# A minibinder for a STAS/SEC14 domain-containing protein

The target is a STAS/SEC14 domain-containing protein from Alphaproteobacteria.

Target sequence: MSLVSGIKLVNSSGYDQHLFGASGRMNIDEYFSWEWKELANKSCLYVAPQGTADNKRWIAFFEQVADSFPDGDAFVIVDVRGIEEKIDLEGFKGIIDILKRHGAESAHFAVITTDQFHKLTADIFQRLATASGFNLSIVVFLSEDSATDWLIEEIEKH

Starting binder: MPRKAELKREAEREGLLNSTQYRFVQSAIDVIEAEDPGGADADDDDFIVRILRSVLDRARRRRQ

The two are predicted to dock like this:
């Protein structure tokens, strides 16, 4: 949004005072460990929050990385083992809106967690995304290996 | 709906109202109900009941 995107300044040591979404230049390295992995010839995002992650942090993260998704489908592994999840539905809708603005027609999230509550939240997010017409798959796994295997299967279907 | 209201009261009795997990669930219910303000969609009520039961079942298993 914002006609002033990119004006939100980064000082050399402390950008977190600029966690207003549009600049995309906030300190996501401080709050997330993330990398692009190639799975079945597709660029997939691996991301792990480094502490409690809320709406603002998740939105800031996706604002900064969404330009790097290939056109079409987004494939993401999210590792939230040992993390208190604080994202709510407003934050989730914000993430989906970001992906859609950058051309995603579907998104596939493999969530690595030992907390069964995350399975319930995945069901809720899928129900609400389906109601809005966005093709979303969220599946929960106990290990990175099983999450990766599932994501490869999803990529090979598309 | 009697079942939805009963489950909400049960969550109160279990002391869950301030838990992060229940607050997330209540937020989800609020969104669903706001997008269907007439409350006419029986499938939404069934989904809300399922959510509430899952949270209660989880809380009870953790107490054992």

However plausible they seem, all structures and binding effects described here are computed predictions, not measurements.

## Helix 2 of the binder

The first variant, A28E, puts an acidic side chain in place of a small alanine in binder helix 2. The starting design, which is the initial incumbent, has no reliable placement on the target, so A28 has no assignable partners. The calculation disfavors the mutation. The variant is equally hard to place, leaving no contacts to explain the result.

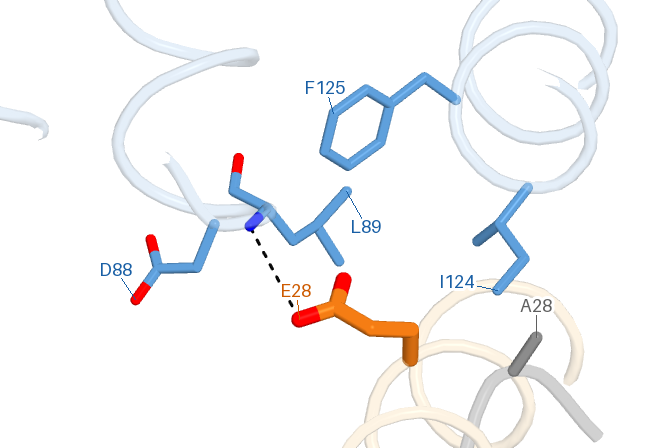
A28E is shown near target D88, L89, I124 and F125, with the old side chain gray, the new one orange and target residues blue. The close-ups each come from a single predicted structure, whose polar contacts are dashed; only those that persist from model to model count as bonds in the text.

One turn along the helix, I32Y exchanges a branched aliphatic residue, also without known partners, for a phenolic ring. The outcome is a predicted loss. No dependable binding mode emerges, so the cause remains open.

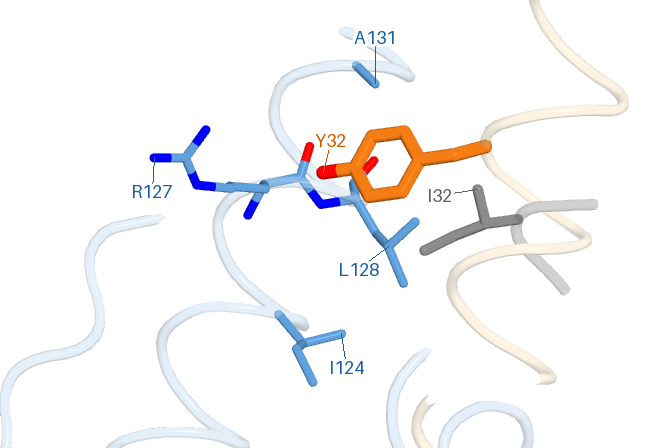
I32Y is shown with target I124, R127, L128 and A131.

F24T replaces a large aromatic residue, whose contacts are likewise undefined, with a small polar one. The modelled interaction gets weaker. The binder's position stays uncertain, but threonine plausibly offers too little nonpolar surface.

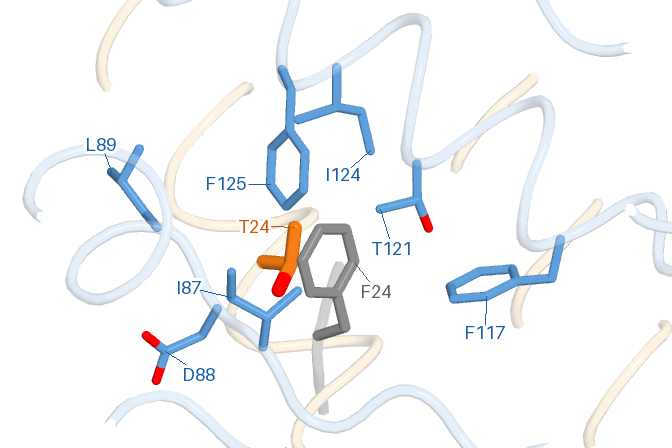
F24T is shown with target I87, D88, L89, F117, T121, I124 and F125.

F24V+R58D shrinks the same residue while keeping it hydrophobic, and reverses a charge in helix 3. Neither original side chain has an established partner. The pair is disfavored by the calculation. With the complex still unresolved, the loss cannot be assigned to either mutation.

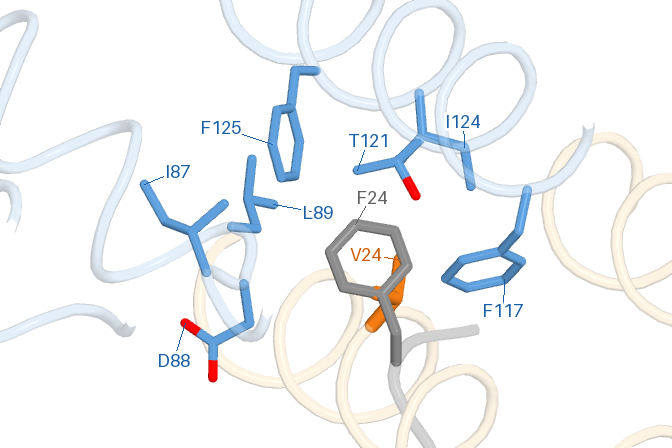
F24V is shown with target I87, D88, L89, F117, T121, I124 and F125.

## The two binding helices

In helix 3, I51L swaps an isoleucine with no defined contacts for its isomer. The prediction is essentially unchanged, and the starting design remains the incumbent. This variant does settle on the target, with L51 resting against target L120 and I124. Leucine suits such aliphatic neighbors, although the clearer placement brings no evident advantage.

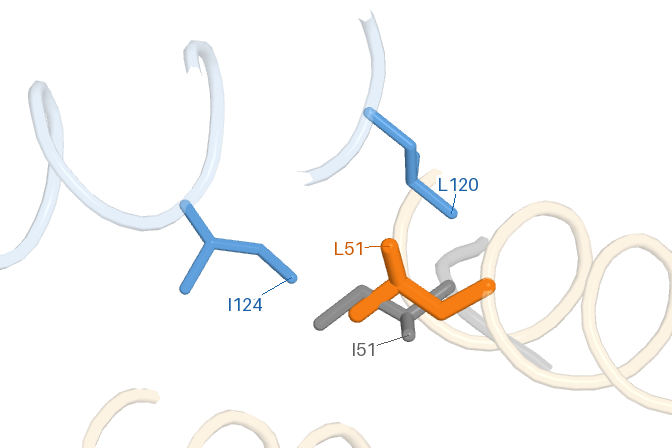
I51L is shown with target L120 and I124.

Back in helix 2, F24G deletes the phenylalanine side chain, whose partners in the incumbent are still unknown. The modelled interface deteriorates, and the variant finds no convincing position. Glycine offers nothing to pack with and tends to loosen helices, and either effect could contribute.

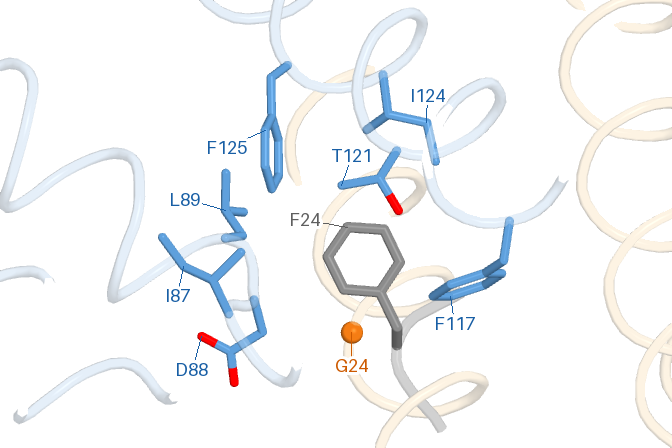
F24G is shown with target I87, D88, L89, F117, T121, I124 and F125.

Q21H substitutes an imidazole ring for a flexible amide in helix 2 that has no assigned contacts. This brings a predicted gain, and the variant becomes the incumbent. The binder now adopts a well-defined position, with H21 against target F117. A flat ring probably complements that phenylalanine better than glutamine does.

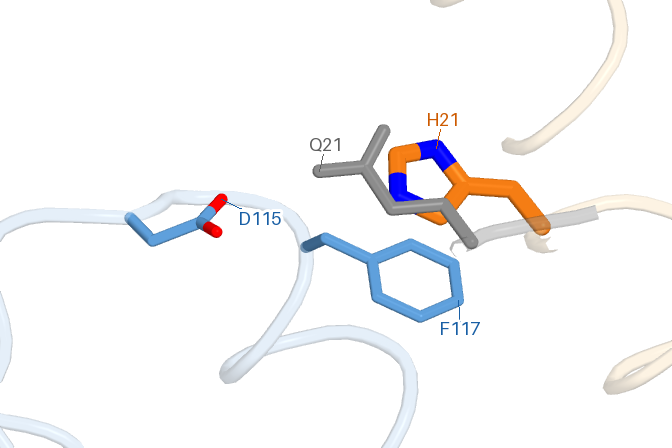
Q21H is shown with target D115 and F117.

H21M+I32A alters both that histidine, which lies on target F117, and the isoleucine that now packs against target L128. The modelled interaction gets much weaker. The defined binding mode disappears. Losing the ring, shortening the isoleucine or both may be responsible, since neither mutation is tested alone.

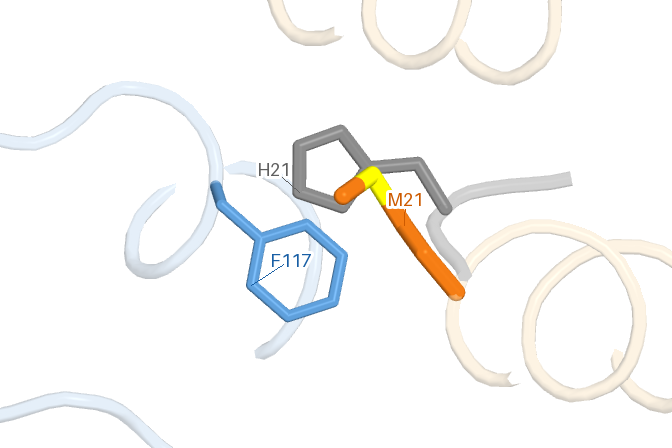
H21M is shown with target F117.

F24N places a polar amide where the incumbent's phenylalanine nestles among target D88, L89, F117, T121, I124 and F125. A large predicted loss follows, and the binder can no longer be placed reliably. This mostly hydrophobic pocket seems to need a broad nonpolar side chain, which would also account for the results with threonine and glycine.

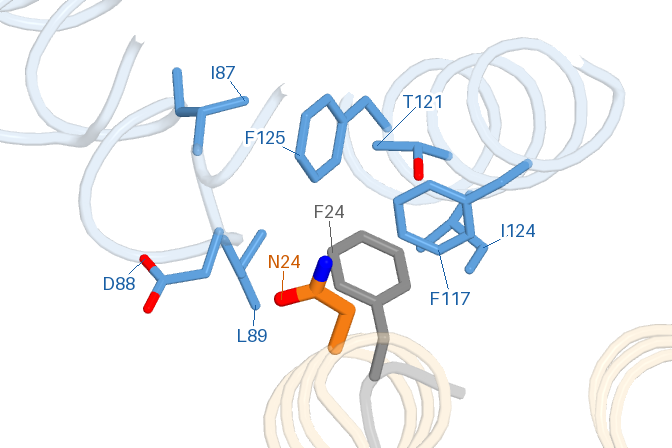
F24N is shown with target I87, D88, L89, F117, T121, I124 and F125.

## Around target L120, I124 and R127

S54G removes a helix 3 serine side chain that presses against target L120. The modelled interface improves greatly, and the mutation joins Q21H in the incumbent. G54 only grazes L120. Elsewhere, binder E35 forms a salt bridge with target R127, while binder I32 eases away from target L128. Although glycine usually costs helix stability, taking a hydroxyl away from the leucine may let the binder seat itself better.

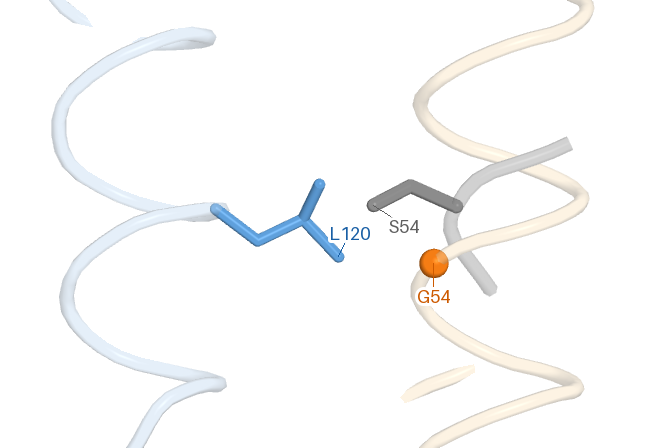
S54G is shown with target L120.

D44Y trades a helix 3 aspartate, salt-bridged to target R127, for an uncharged aromatic residue. The calculation strongly disfavors it. Y44 lies against R127, but the bridges from both position 44 and binder E35 are gone. Binder D41 pairs with the arginine instead, and binder A28 and V31 pack against target L89. These new contacts apparently fail to replace the original arrangement of charges.

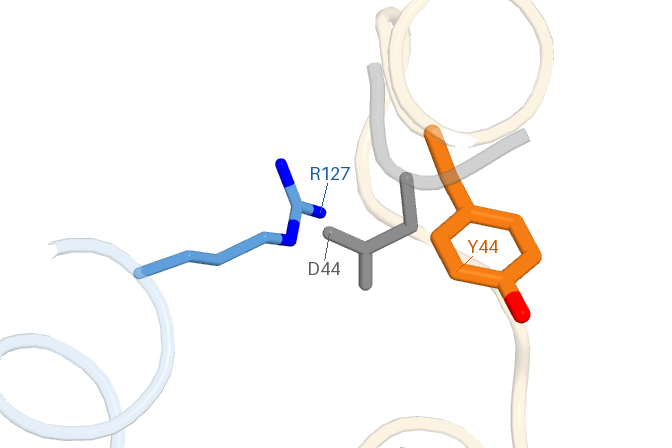
D44Y is shown with target R127.

I51W introduces the largest aromatic side chain where the binder's isoleucine meets target L120 and I124. The result is a large predicted loss, with no trustworthy placement left. Given that leucine made little difference earlier, the likely problem is an indole too bulky for a space suited to medium aliphatic residues.

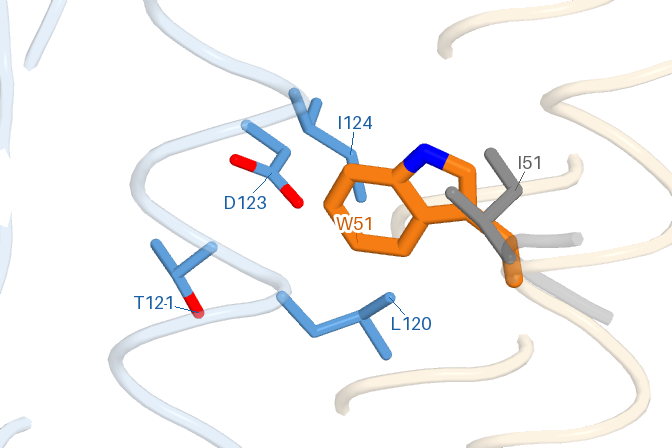
I51W, overlaid on the earlier design's pose, is shown with target L120, T121, D123 and I124.

A28L enlarges the binder alanine that sits against target I124. The modelled interface deteriorates sharply, and the binding mode becomes uncertain. Since glutamate is also disfavored here, size offers a common explanation: the helix may approach the target too closely to admit a longer side chain, charged or nonpolar.

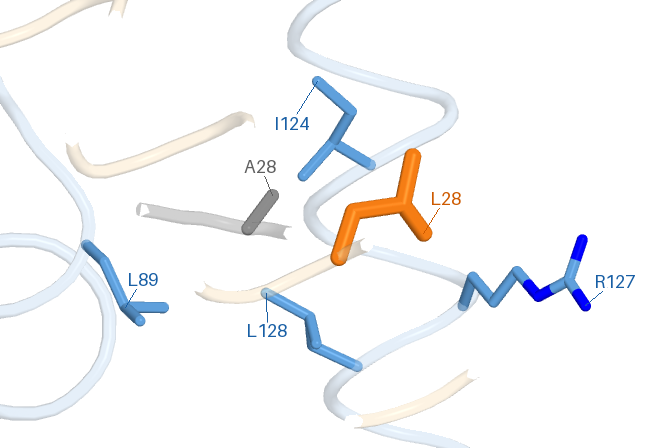
A28L is shown with target L89, I124, R127 and L128.

I32Y+D44K changes an isoleucine that now just brushes target R127 and L128, along with the aspartate that pairs with R127. The modelled interaction becomes far weaker. No stable placement is found. Lysine would be expected to repel the arginine, but I32Y alone is disfavored in the starting design, so both mutations may contribute.

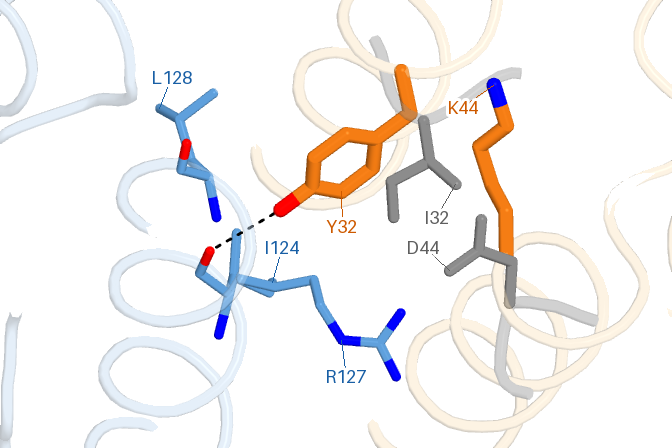
I32Y+D44K is shown with target I124, R127 and L128.

## Around target L89 and F117

F24R puts a long cationic side chain in place of the ring held among target D88, L89, F117, T121, I124 and F125. It is heavily disfavored by the calculation, and the complex loses its definition. Although D88 might offer a countercharge, burying arginine among the hydrophobic residues probably costs too much. Length alone does not appear to substitute for a nonpolar ring.

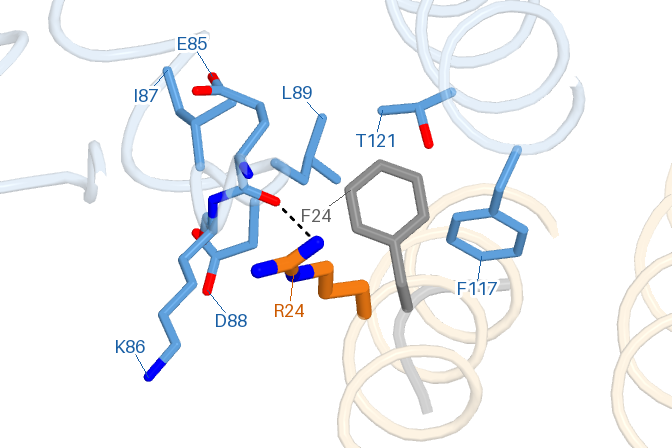
F24R is shown with target E85, K86, I87, D88, L89, F117 and T121.

S27A+D46A converts two polar binder residues to alanine. S27, in helix 2, lightly touches target L89, while D46, in helix 3, has no persistent target partner. The pair yields a predicted gain and is carried forward. A27 still only skims L89 and A46 finds no partner, so contacts do not explain the result. Alanine may stabilize either helix, but the individual contributions are unknown.

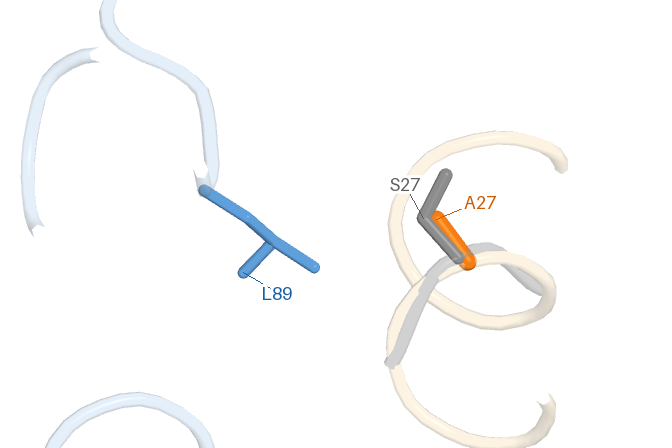
S27A is shown with target L89.

A27P replaces the new alanine at the edge of target L89 with proline. The modelled interface deteriorates markedly. P27 keeps the glancing contact, and binder R50 comes to rest on target D123. However, binder F24 loses its packing against target L89 and I124, and binder A28 parts from I124. Proline cannot donate a backbone hydrogen bond and probably distorts helix 2, displacing these neighbors.

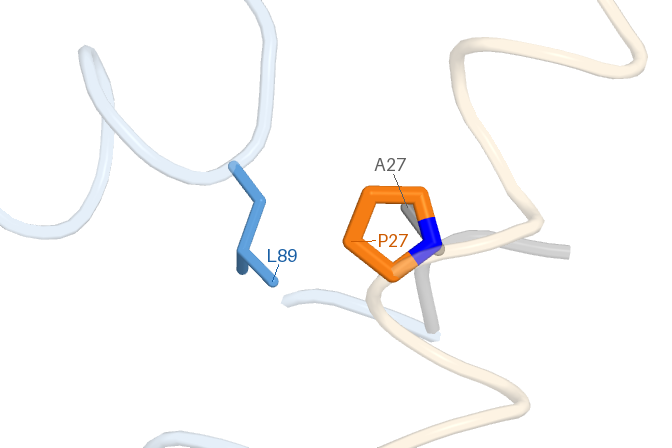
A27P is shown with target L89.

R58Y exchanges a helix 3 arginine lying against target F117 for tyrosine. The modelled interaction gets stronger, and the mutation is retained. Y58 packs against target Q116 and F117 and forms a hydrogen bond to target D115, while binder V25 also comes into contact with F117. Tyrosine seems well matched to this mixed surface, offering a ring for packing and a hydroxyl for polar pairing.

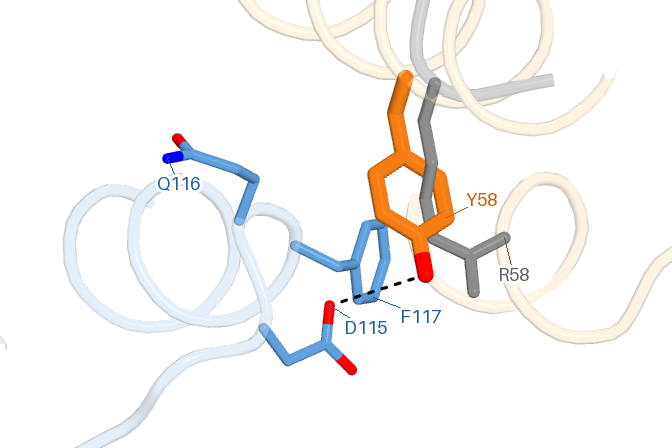
R58Y is shown with target D115, Q116 and F117.

## The interface as a whole

The best design overall carries Q21H+S27A+D46A+S54G+R58Y. It shows a large predicted gain over the start and has a confidently modelled interface.

Final binder: MPRKAELKREAEREGLLNSTHYRFVQAAIDVIEAEDPGGADADDDAFIVRILRGVLDYARRRRQ

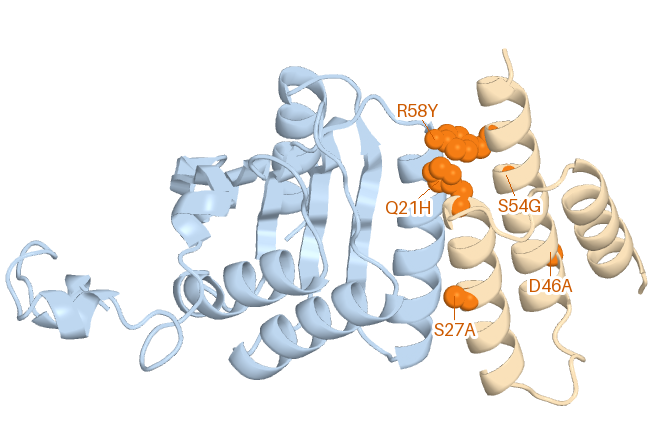
The final complex is shown with the target pale blue, the binder pale orange and the side chains that differ from the start as orange spheres.

The predictions favor a binder that lays two helices along the target's helical surface from Q116 to L128. Binder F24 supplies a nonpolar ring to the pocket formed by target D88, L89, F117, T121, I124 and F125, and every replacement tried there fares worse. Binder H21, V25 and Y58 gather around target F117, with rings preferred at positions 21 and 58 and the tyrosine also reaching target D115.

The close-packed positions call for restraint in size: alanine at binder position 28 against target I124, isoleucine or perhaps leucine at 51 against target L120 and I124, and glycine rather than serine at 54. Binder F47 covers target D123, I124 and R127, and binder V31 meets target L128, though neither is varied here.

Complementary charges complete the modelled interface. Binder E35 and D44 pair with target R127, against which binder I32 also packs, and binder R50 pairs with target D123. The calculations argue against small or polar residues at binder position 24, added bulk at 28 or 51, tyrosine at 32, loss of the acid at 44, and proline at 27 within the binding helix.